Interviewer: The target is an acetyltransferase (GNAT) domain-containing protein from Bacillota.

Target sequence: MTAYEIKAVQDAELDTCANVIRQSFLTVAKDFGLTPENCPSNGAFMKNERLLAEKEKGNLMYALYADDIIVGFAAIGKLPDGTFTIEKLAVLPEYRHNGYGRVLIDYAKEQIKRLGGTKISIGIIEENIVLKNWYMTNGFKSTGTKVFEHLPFTVGFMEYNL

Starting minibinder: QIDISGLSPSEKYQILRMIIDNFLEKNGGSDEAIEFLYTIGSELYANGKIDEDILDALREYIREYR

Predicted starting complex, target first:
Amino acid sequence: MTAYEIKAVQDAELDTCANVIRQSFLTVAKDFGLTPENCPSNGAFMKNERLLAEKEKGNLMYALYADDIIVGFAAIGKLPDGTFTIEKLAVLPEYRHNGYGRVLIDYAKEQIKRLGGTKISIGIIEENIVLKNWYMTNGFKSTGTKVFEHLPFTVGFMEYNL
Amino acid sequence: QIDISGLSPSEKYQILRMIIDNFLEKNGGSDEAIEFLYTIGSELYANGKIDEDILDALREYIREYR
Repeated sequence: MTAYEIKAVQDAELDTCANVIRQSFLTVAKDFGLTPENCPSNGAFMKNERLLAEKEKGNLMYALYADDIIVGFAAIGKLPDGTFTIEKLAVLPEYRHNGYGRVLIDYAKEQIKRLGGTKISIGIIEENIVLKNWYMTNGFKSTGTKVFEHLPFTVGFMEYNL
Repeated sequence: QIDISGLSPSEKYQILRMIIDNFLEKNGGSDEAIEFLYTIGSELYANGKIDEDILDALREYIREYR
């Protein structure tokens, strides 16, 4: 693994981060038939101003640098019941399989722990078996699945206890 | 209309937020669209499907979308 660094995202870097999110999620959107029409809120279709709005509302955002370029991103948010979530976990497709996803998720877990968090809850595309297995390898467990007529995929809920 | 039975409060919030995002990105954030979502949220609360903390968080989220 080459040298890497994780830094808190500054406003000047948000457009670059939005592009990393879009590129990372586009491969998944293609594989699972997500389009701007059936799932416009997916990270593959993220608008730059939406990411700024999320930062201004208090989501904590982190970028992973390899060789002085941003190649990965993660955000953490606090849910109304005090559970935390990890959002928009992304690694550029050409930088995958270098352990950067694990580096980001371990960093997010540590930040959540420092904030007093005890549980992380996420929702994934259940049909994405590779991603689901990856989360399980990283200590998450399935808490259930559910189909919603408003979404073009089965939602798989997972959690991690700190 | 939306079956969220069996989900934890955090899971309920996450799924409802995702559905709200898709609705607003598709239909825009007109006053009519926002009022429709407020009505759905109030109905879920009145029927015991979500608690007040989730309702309040969703309403704040919808209000800020514009």

Designer: All the structures and outcomes here are computed predictions, not measurements.

Interviewer: The first mutant changes the binder's I to E at position 4, E to L at 11 and M to I at 18. I4 grazes the target, E11 hydrogen-bonds to target T143 and touches F157, and M18 rests on target L151 and F153. What happens?

Designer: It scores far below the start, which remains our reference. No reliable binding arrangement is predicted, so contacts cannot explain the drop.

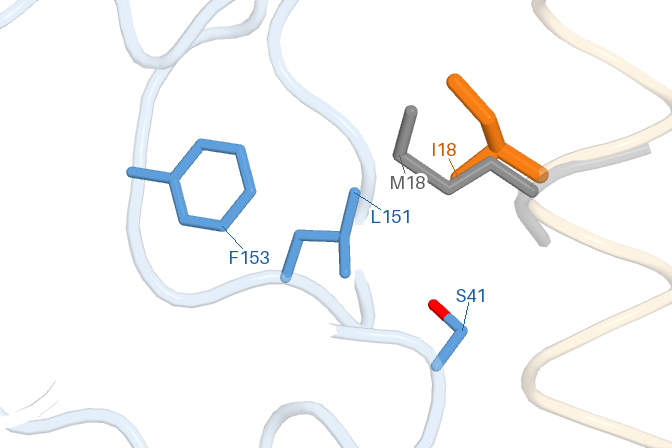
M to I at 18 near target L151 and F153, with the old side chain gray, the new orange and target residues blue. Dashes in these pictures mark polar contacts in a single prediction; the text goes by what most predictions agree on, which may be fewer bonds.

Interviewer: What about E to Q at 11 with Y to R at 61? Binder E11 meets target T143 and F157, while Y61, in helix 3, hydrogen-bonds to target R50.

Designer: This greatly outperforms the start in silico and becomes the reference. Q11 keeps only the F157 contact. R61 forms a salt bridge with target E54, which may outweigh repulsion from nearby R50 and K57.

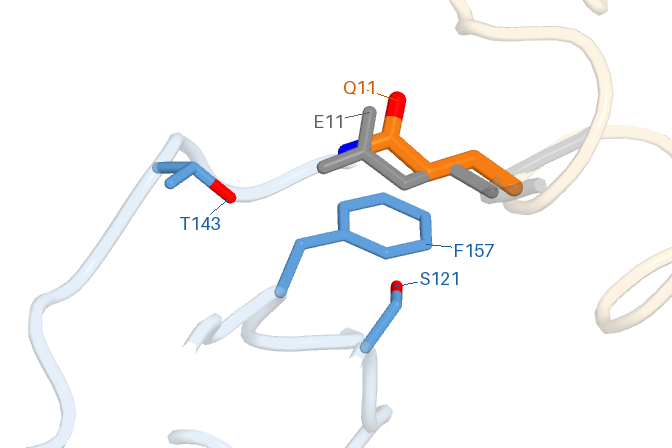
E to Q at 11, near target T143 and F157.

Interviewer: And L to I at 7 with Q to L at 14? Loop residue L7 touches target F148 and F157; Q14, in helix 1, touches target L79 and hydrogen-bonds to T85 and S121.

Designer: It scores level with the reference and is not kept. I7 retains target F157, and L14 lies against target L79 and I122. Hydrophobic packing may compensate for the lost hydrogen bonds.

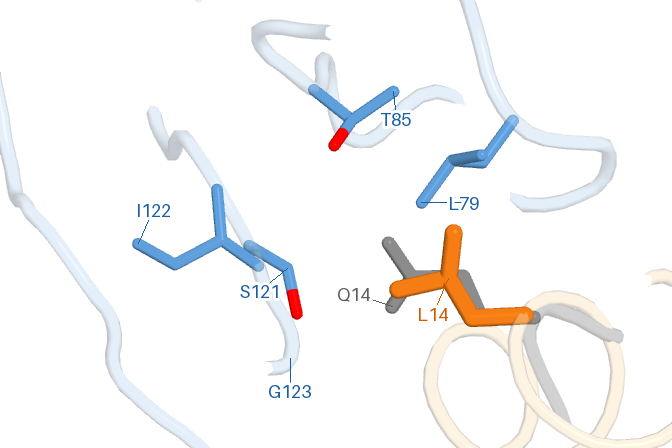
Q to L at 14, near target L79 and I122.

Interviewer: Take N to T at 22 and R to K at 61. N22 hydrogen-bonds to target S41 and touches C39 and P40; R61 pairs with target E54.

Designer: That underperforms heavily in silico. T22 keeps only target P40, and K61 finds no lasting partner. Both shorter side chains probably miss their polar partners, though their effects cannot be separated.

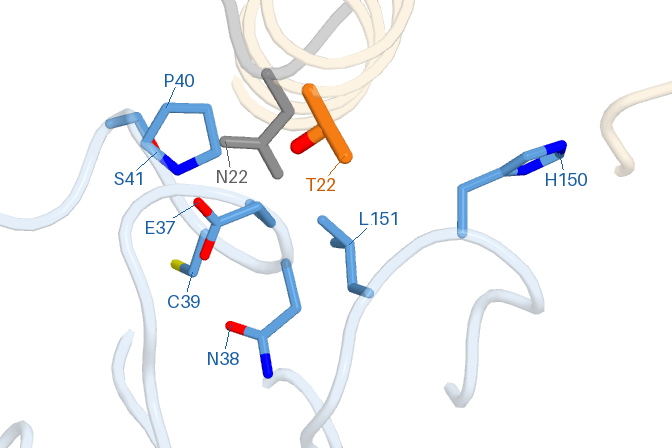
N to T at 22, near target C39, P40 and S41.

Interviewer: How about I to N at 4, Q to S at 14 and D to N at 21? Q14 bonds to target T85 and S121, while I4 and D21 merely brush the target.

Designer: The mutant scores far below the reference, with no dependable placement. Serine may be too small for position 14, but the cause is unresolved.

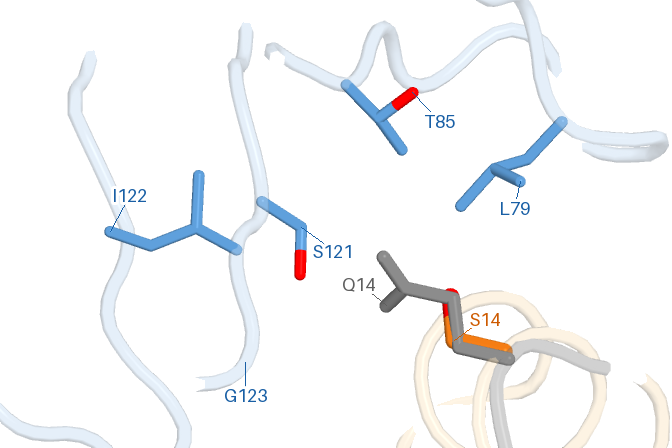
Q to S at 14, near target L79, T85 and S121.

Interviewer: Now S to G at 5, I to M at 19 and E to P at 25? S5's backbone bonds to target K146, I19 touches target H150 and L151, and E25 meets target P40 and K47.

Designer: It scores below the reference. G5 keeps the backbone bond, M19 shifts to target F148, and P25 loses the salt bridge to target K47. Proline may also distort helix 1.

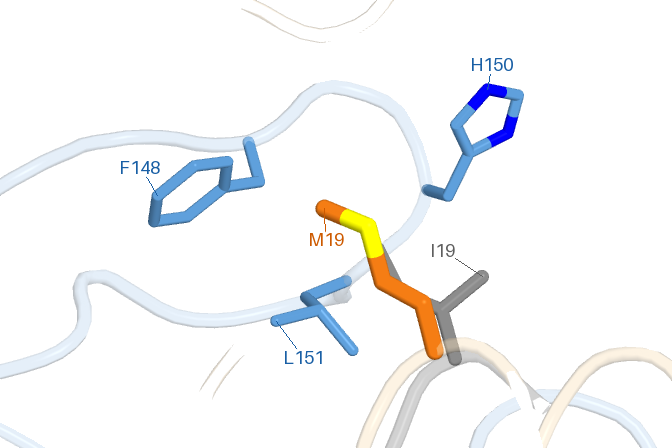
I to M at 19, near target F148, H150 and L151.

Interviewer: What of L to W at 7 and D to S at 21? L7 sits against target F148 and F157; D21 skims target S41.

Designer: The pair underperforms by a wide margin in silico. W7 spreads over target G144, T145, K146 and F157, while S21 stays peripheral. Binder S5 loses its backbone bond, suggesting the bulky ring displaces the loop.

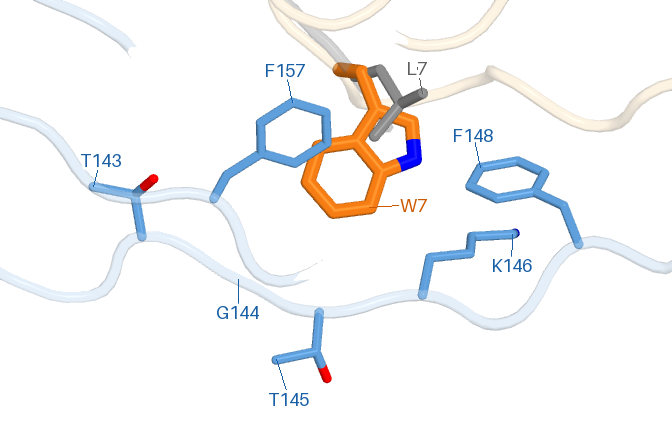
L to W at 7, near target G144, T145, K146 and F157.

Interviewer: And R to F at 17 with E to K at 64? R17 forms a salt bridge with target E87, and E64 with target R50 and K57.

Designer: This scores below the reference. F17 rests on target L79 and P80, and K64 on target K57. That packing probably cannot replace the charge pairs.

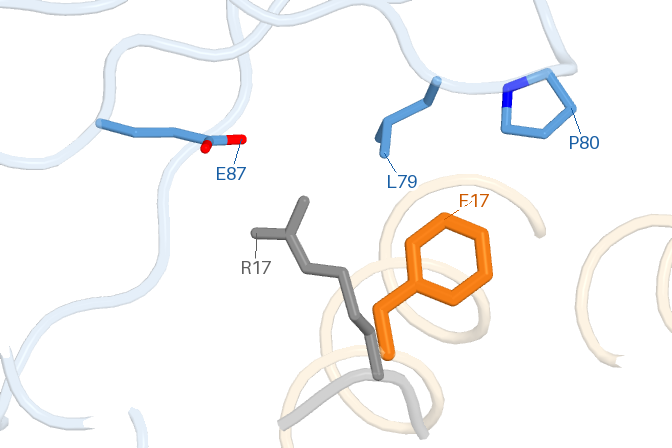
R to F at 17, near target L79, P80 and E87.

Interviewer: Consider Q to I at 14 and K to A at 26. Q14 bonds to target T85 and S121; K26 hardly reaches target E37 and P40.

Designer: The result is essentially unchanged, so the reference stands. I14 contacts target L79, S121 and I122, and A26 stays marginal. Again, packing seems to stand in for hydrogen bonding.

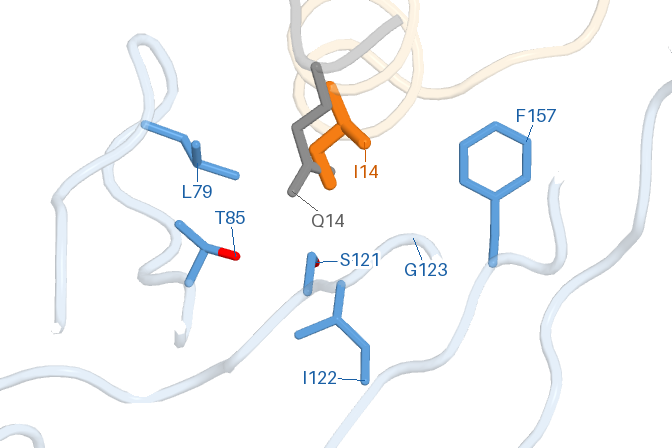
Q to I at 14, near target L79, S121 and I122.

Interviewer: What about Q to H at 11 and Q to N at 14? Q11 leans on target F157, and Q14 has those same hydrogen bonds.

Designer: It scores far below the reference. H11 gains hydrogen bonds to target T143 and E159, but N14 retains only target L79. Asparagine may offer neither glutamine's reach nor isoleucine's packing, although histidine could also be responsible.

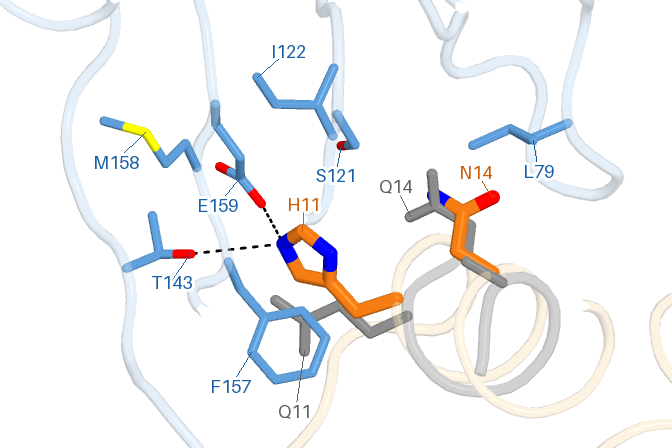
Q to H at 11 and Q to N at 14, near target L79, T143 and E159.

Interviewer: And Q back to E at 11, with I to E at 40? Q11 touches target F157; I40, in helix 2, has no regular target contact.

Designer: They roughly tie with the reference, and neither is kept. E11 regains its bond to target T143, and E40 stays off the interface. This suggests binder R61 supplied most of the earlier gain.

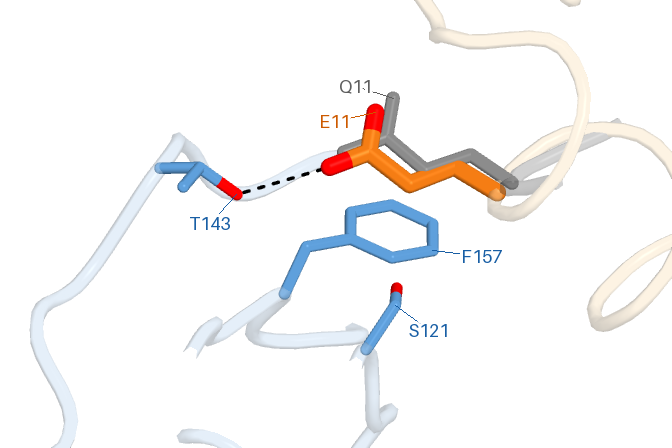
Q to E at 11, near target T143 and F157.

Interviewer: How do D to N at 3 and I to L at 19 fare? D3 holds target K146 by a salt bridge and a backbone bond; I19 touches target H150 and L151.

Designer: About even, leaving the reference in place. N3 keeps the backbone bond and L19 both contacts, so this salt bridge looks dispensable.

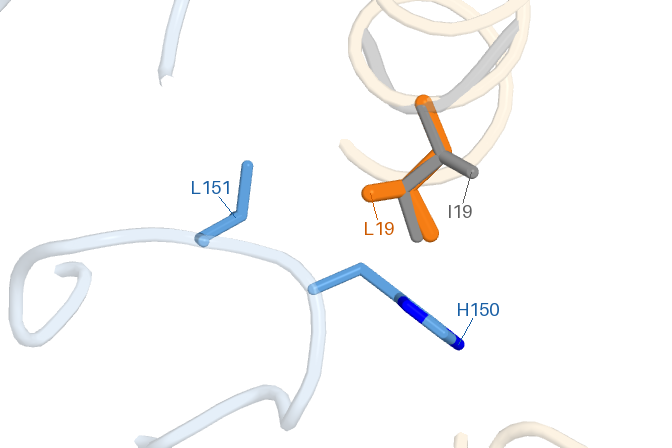
I to L at 19, near target H150 and L151.

Interviewer: Then I to A at 15 and E to D at 60? I15 lies against target F148, V155 and F157; E60 has no consistent target partner.

Designer: This outperforms the reference in silico, and both substitutions carry forward. A15 touches only target F148, and D60 remains unengaged. Binder Q11 gains a bond to target T143's backbone, and binder M18 reaches target G123. The smaller alanine may let helix 1 settle closer, though its effect is not isolated.

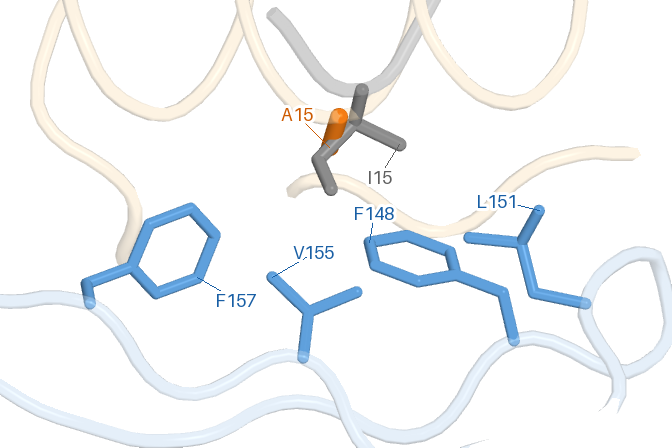
I to A at 15, near target F148, V155 and F157.

Interviewer: What about Q to S at 1, Q to I at 14 and L to A at 37? Q1 grazes target E149 and H150, Q14 meets target L79, T85, S121 and I122, and L37 makes no sustained target contact.

Designer: The mutant scores above the reference and replaces it. I14 fits against target L79, S121, I122 and F157, while S1 and A37 add no contacts. Isoleucine brought no gain in the earlier mutant, so it may benefit from binder A15, or the other substitutions may contribute.

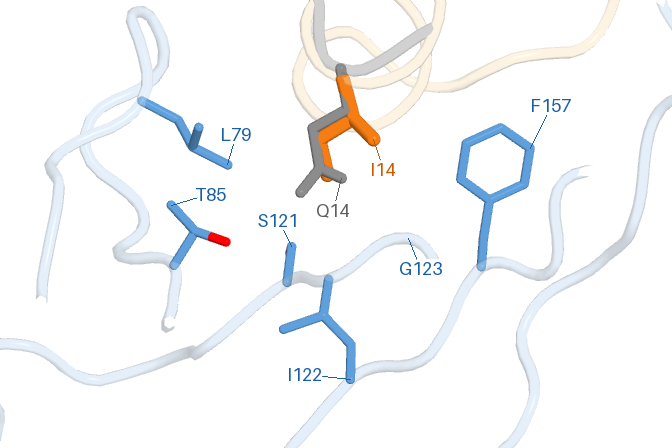
Q to I at 14, near target L79, I122 and F157.

Interviewer: And A to L at 57 with E to Q at 64? Binder A57 touches target P80; E64 pairs with target R50 and K57.

Designer: There is little difference, and the reference stays. L57 still meets target P80. Q64 makes a backbone hydrogen bond with target R50 and touches A53 and K57, perhaps offsetting the lost salt bridges.

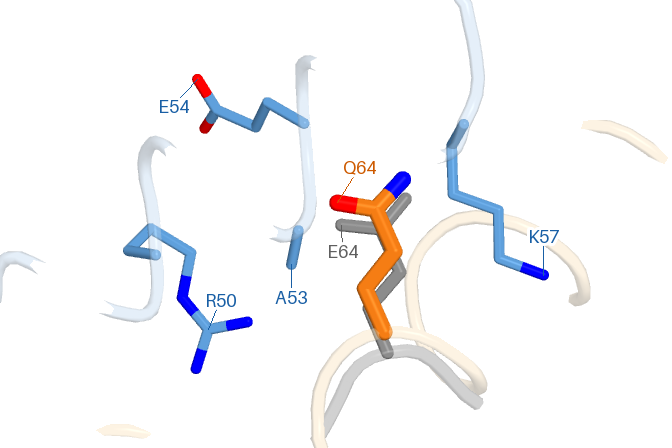
E to Q at 64, near target R50, A53 and K57.

Interviewer: How about P to S at 9, I to L at 14 and E to I at 25? P9 touches target D81, I14 target L79, S121, I122 and F157, and E25 target P40, S41 and K47.

Designer: It scores on a par with the reference and is not adopted. Most packing survives, though L14 loses target F157 and I25 cannot pair with target K47. That salt bridge seems optional, so its loss alone probably doesn't explain the proline mutant.

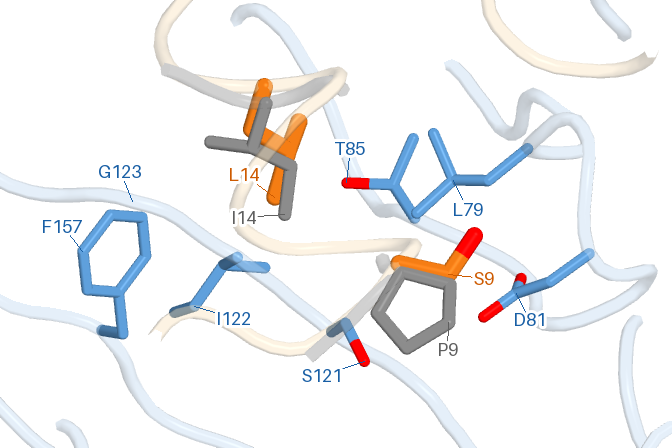
I to L at 14 and P to S at 9, near target L79, D81 and I122.

Interviewer: Which design is best overall?

Designer: The one carrying S1, Q11, I14, A15, A37, D60 and R61. It scores far above the start, with a confidently predicted interface.

Final sequence: SIDISGLSPSQKYIALRMIIDNFLEKNGGSDEAIEFAYTIGSELYANGKIDEDILDALRDRIREYR

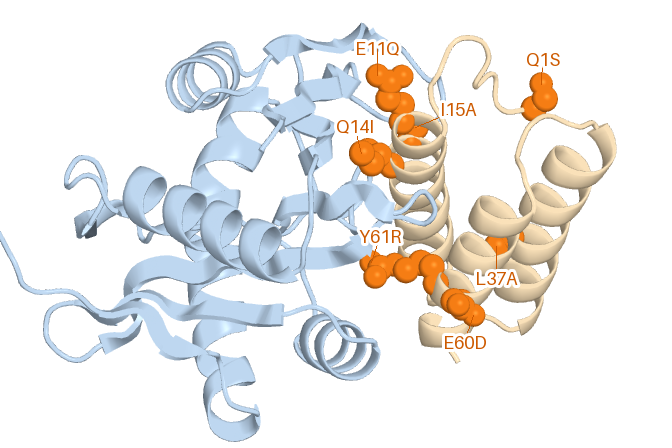
The final complex, with the target pale blue, the binder pale orange and side chains that differ from the start as orange spheres.

Interviewer: What does this target want from a binder?

Designer: The predictions favor a snug helix 1, with isoleucine or leucine at 14 against target L79 and I122, a small residue at 15, and hydrophobic side chains at 18 and 19 by target L151. Glutamine also serves at 14, and leucine or isoleucine suits loop position 7. Around that core, they favor binder N22 bonding to target S41, R17 pairing with target E87, R61 pairing with target E54, and glutamate or glutamine at 64.

They disfavor mutants with short polar residues at 14, tryptophan at 7, phenylalanine at 17, threonine at 22, proline at 25, or lysine at 61 or 64. Each came with other substitutions, so these individual preferences remain inferences.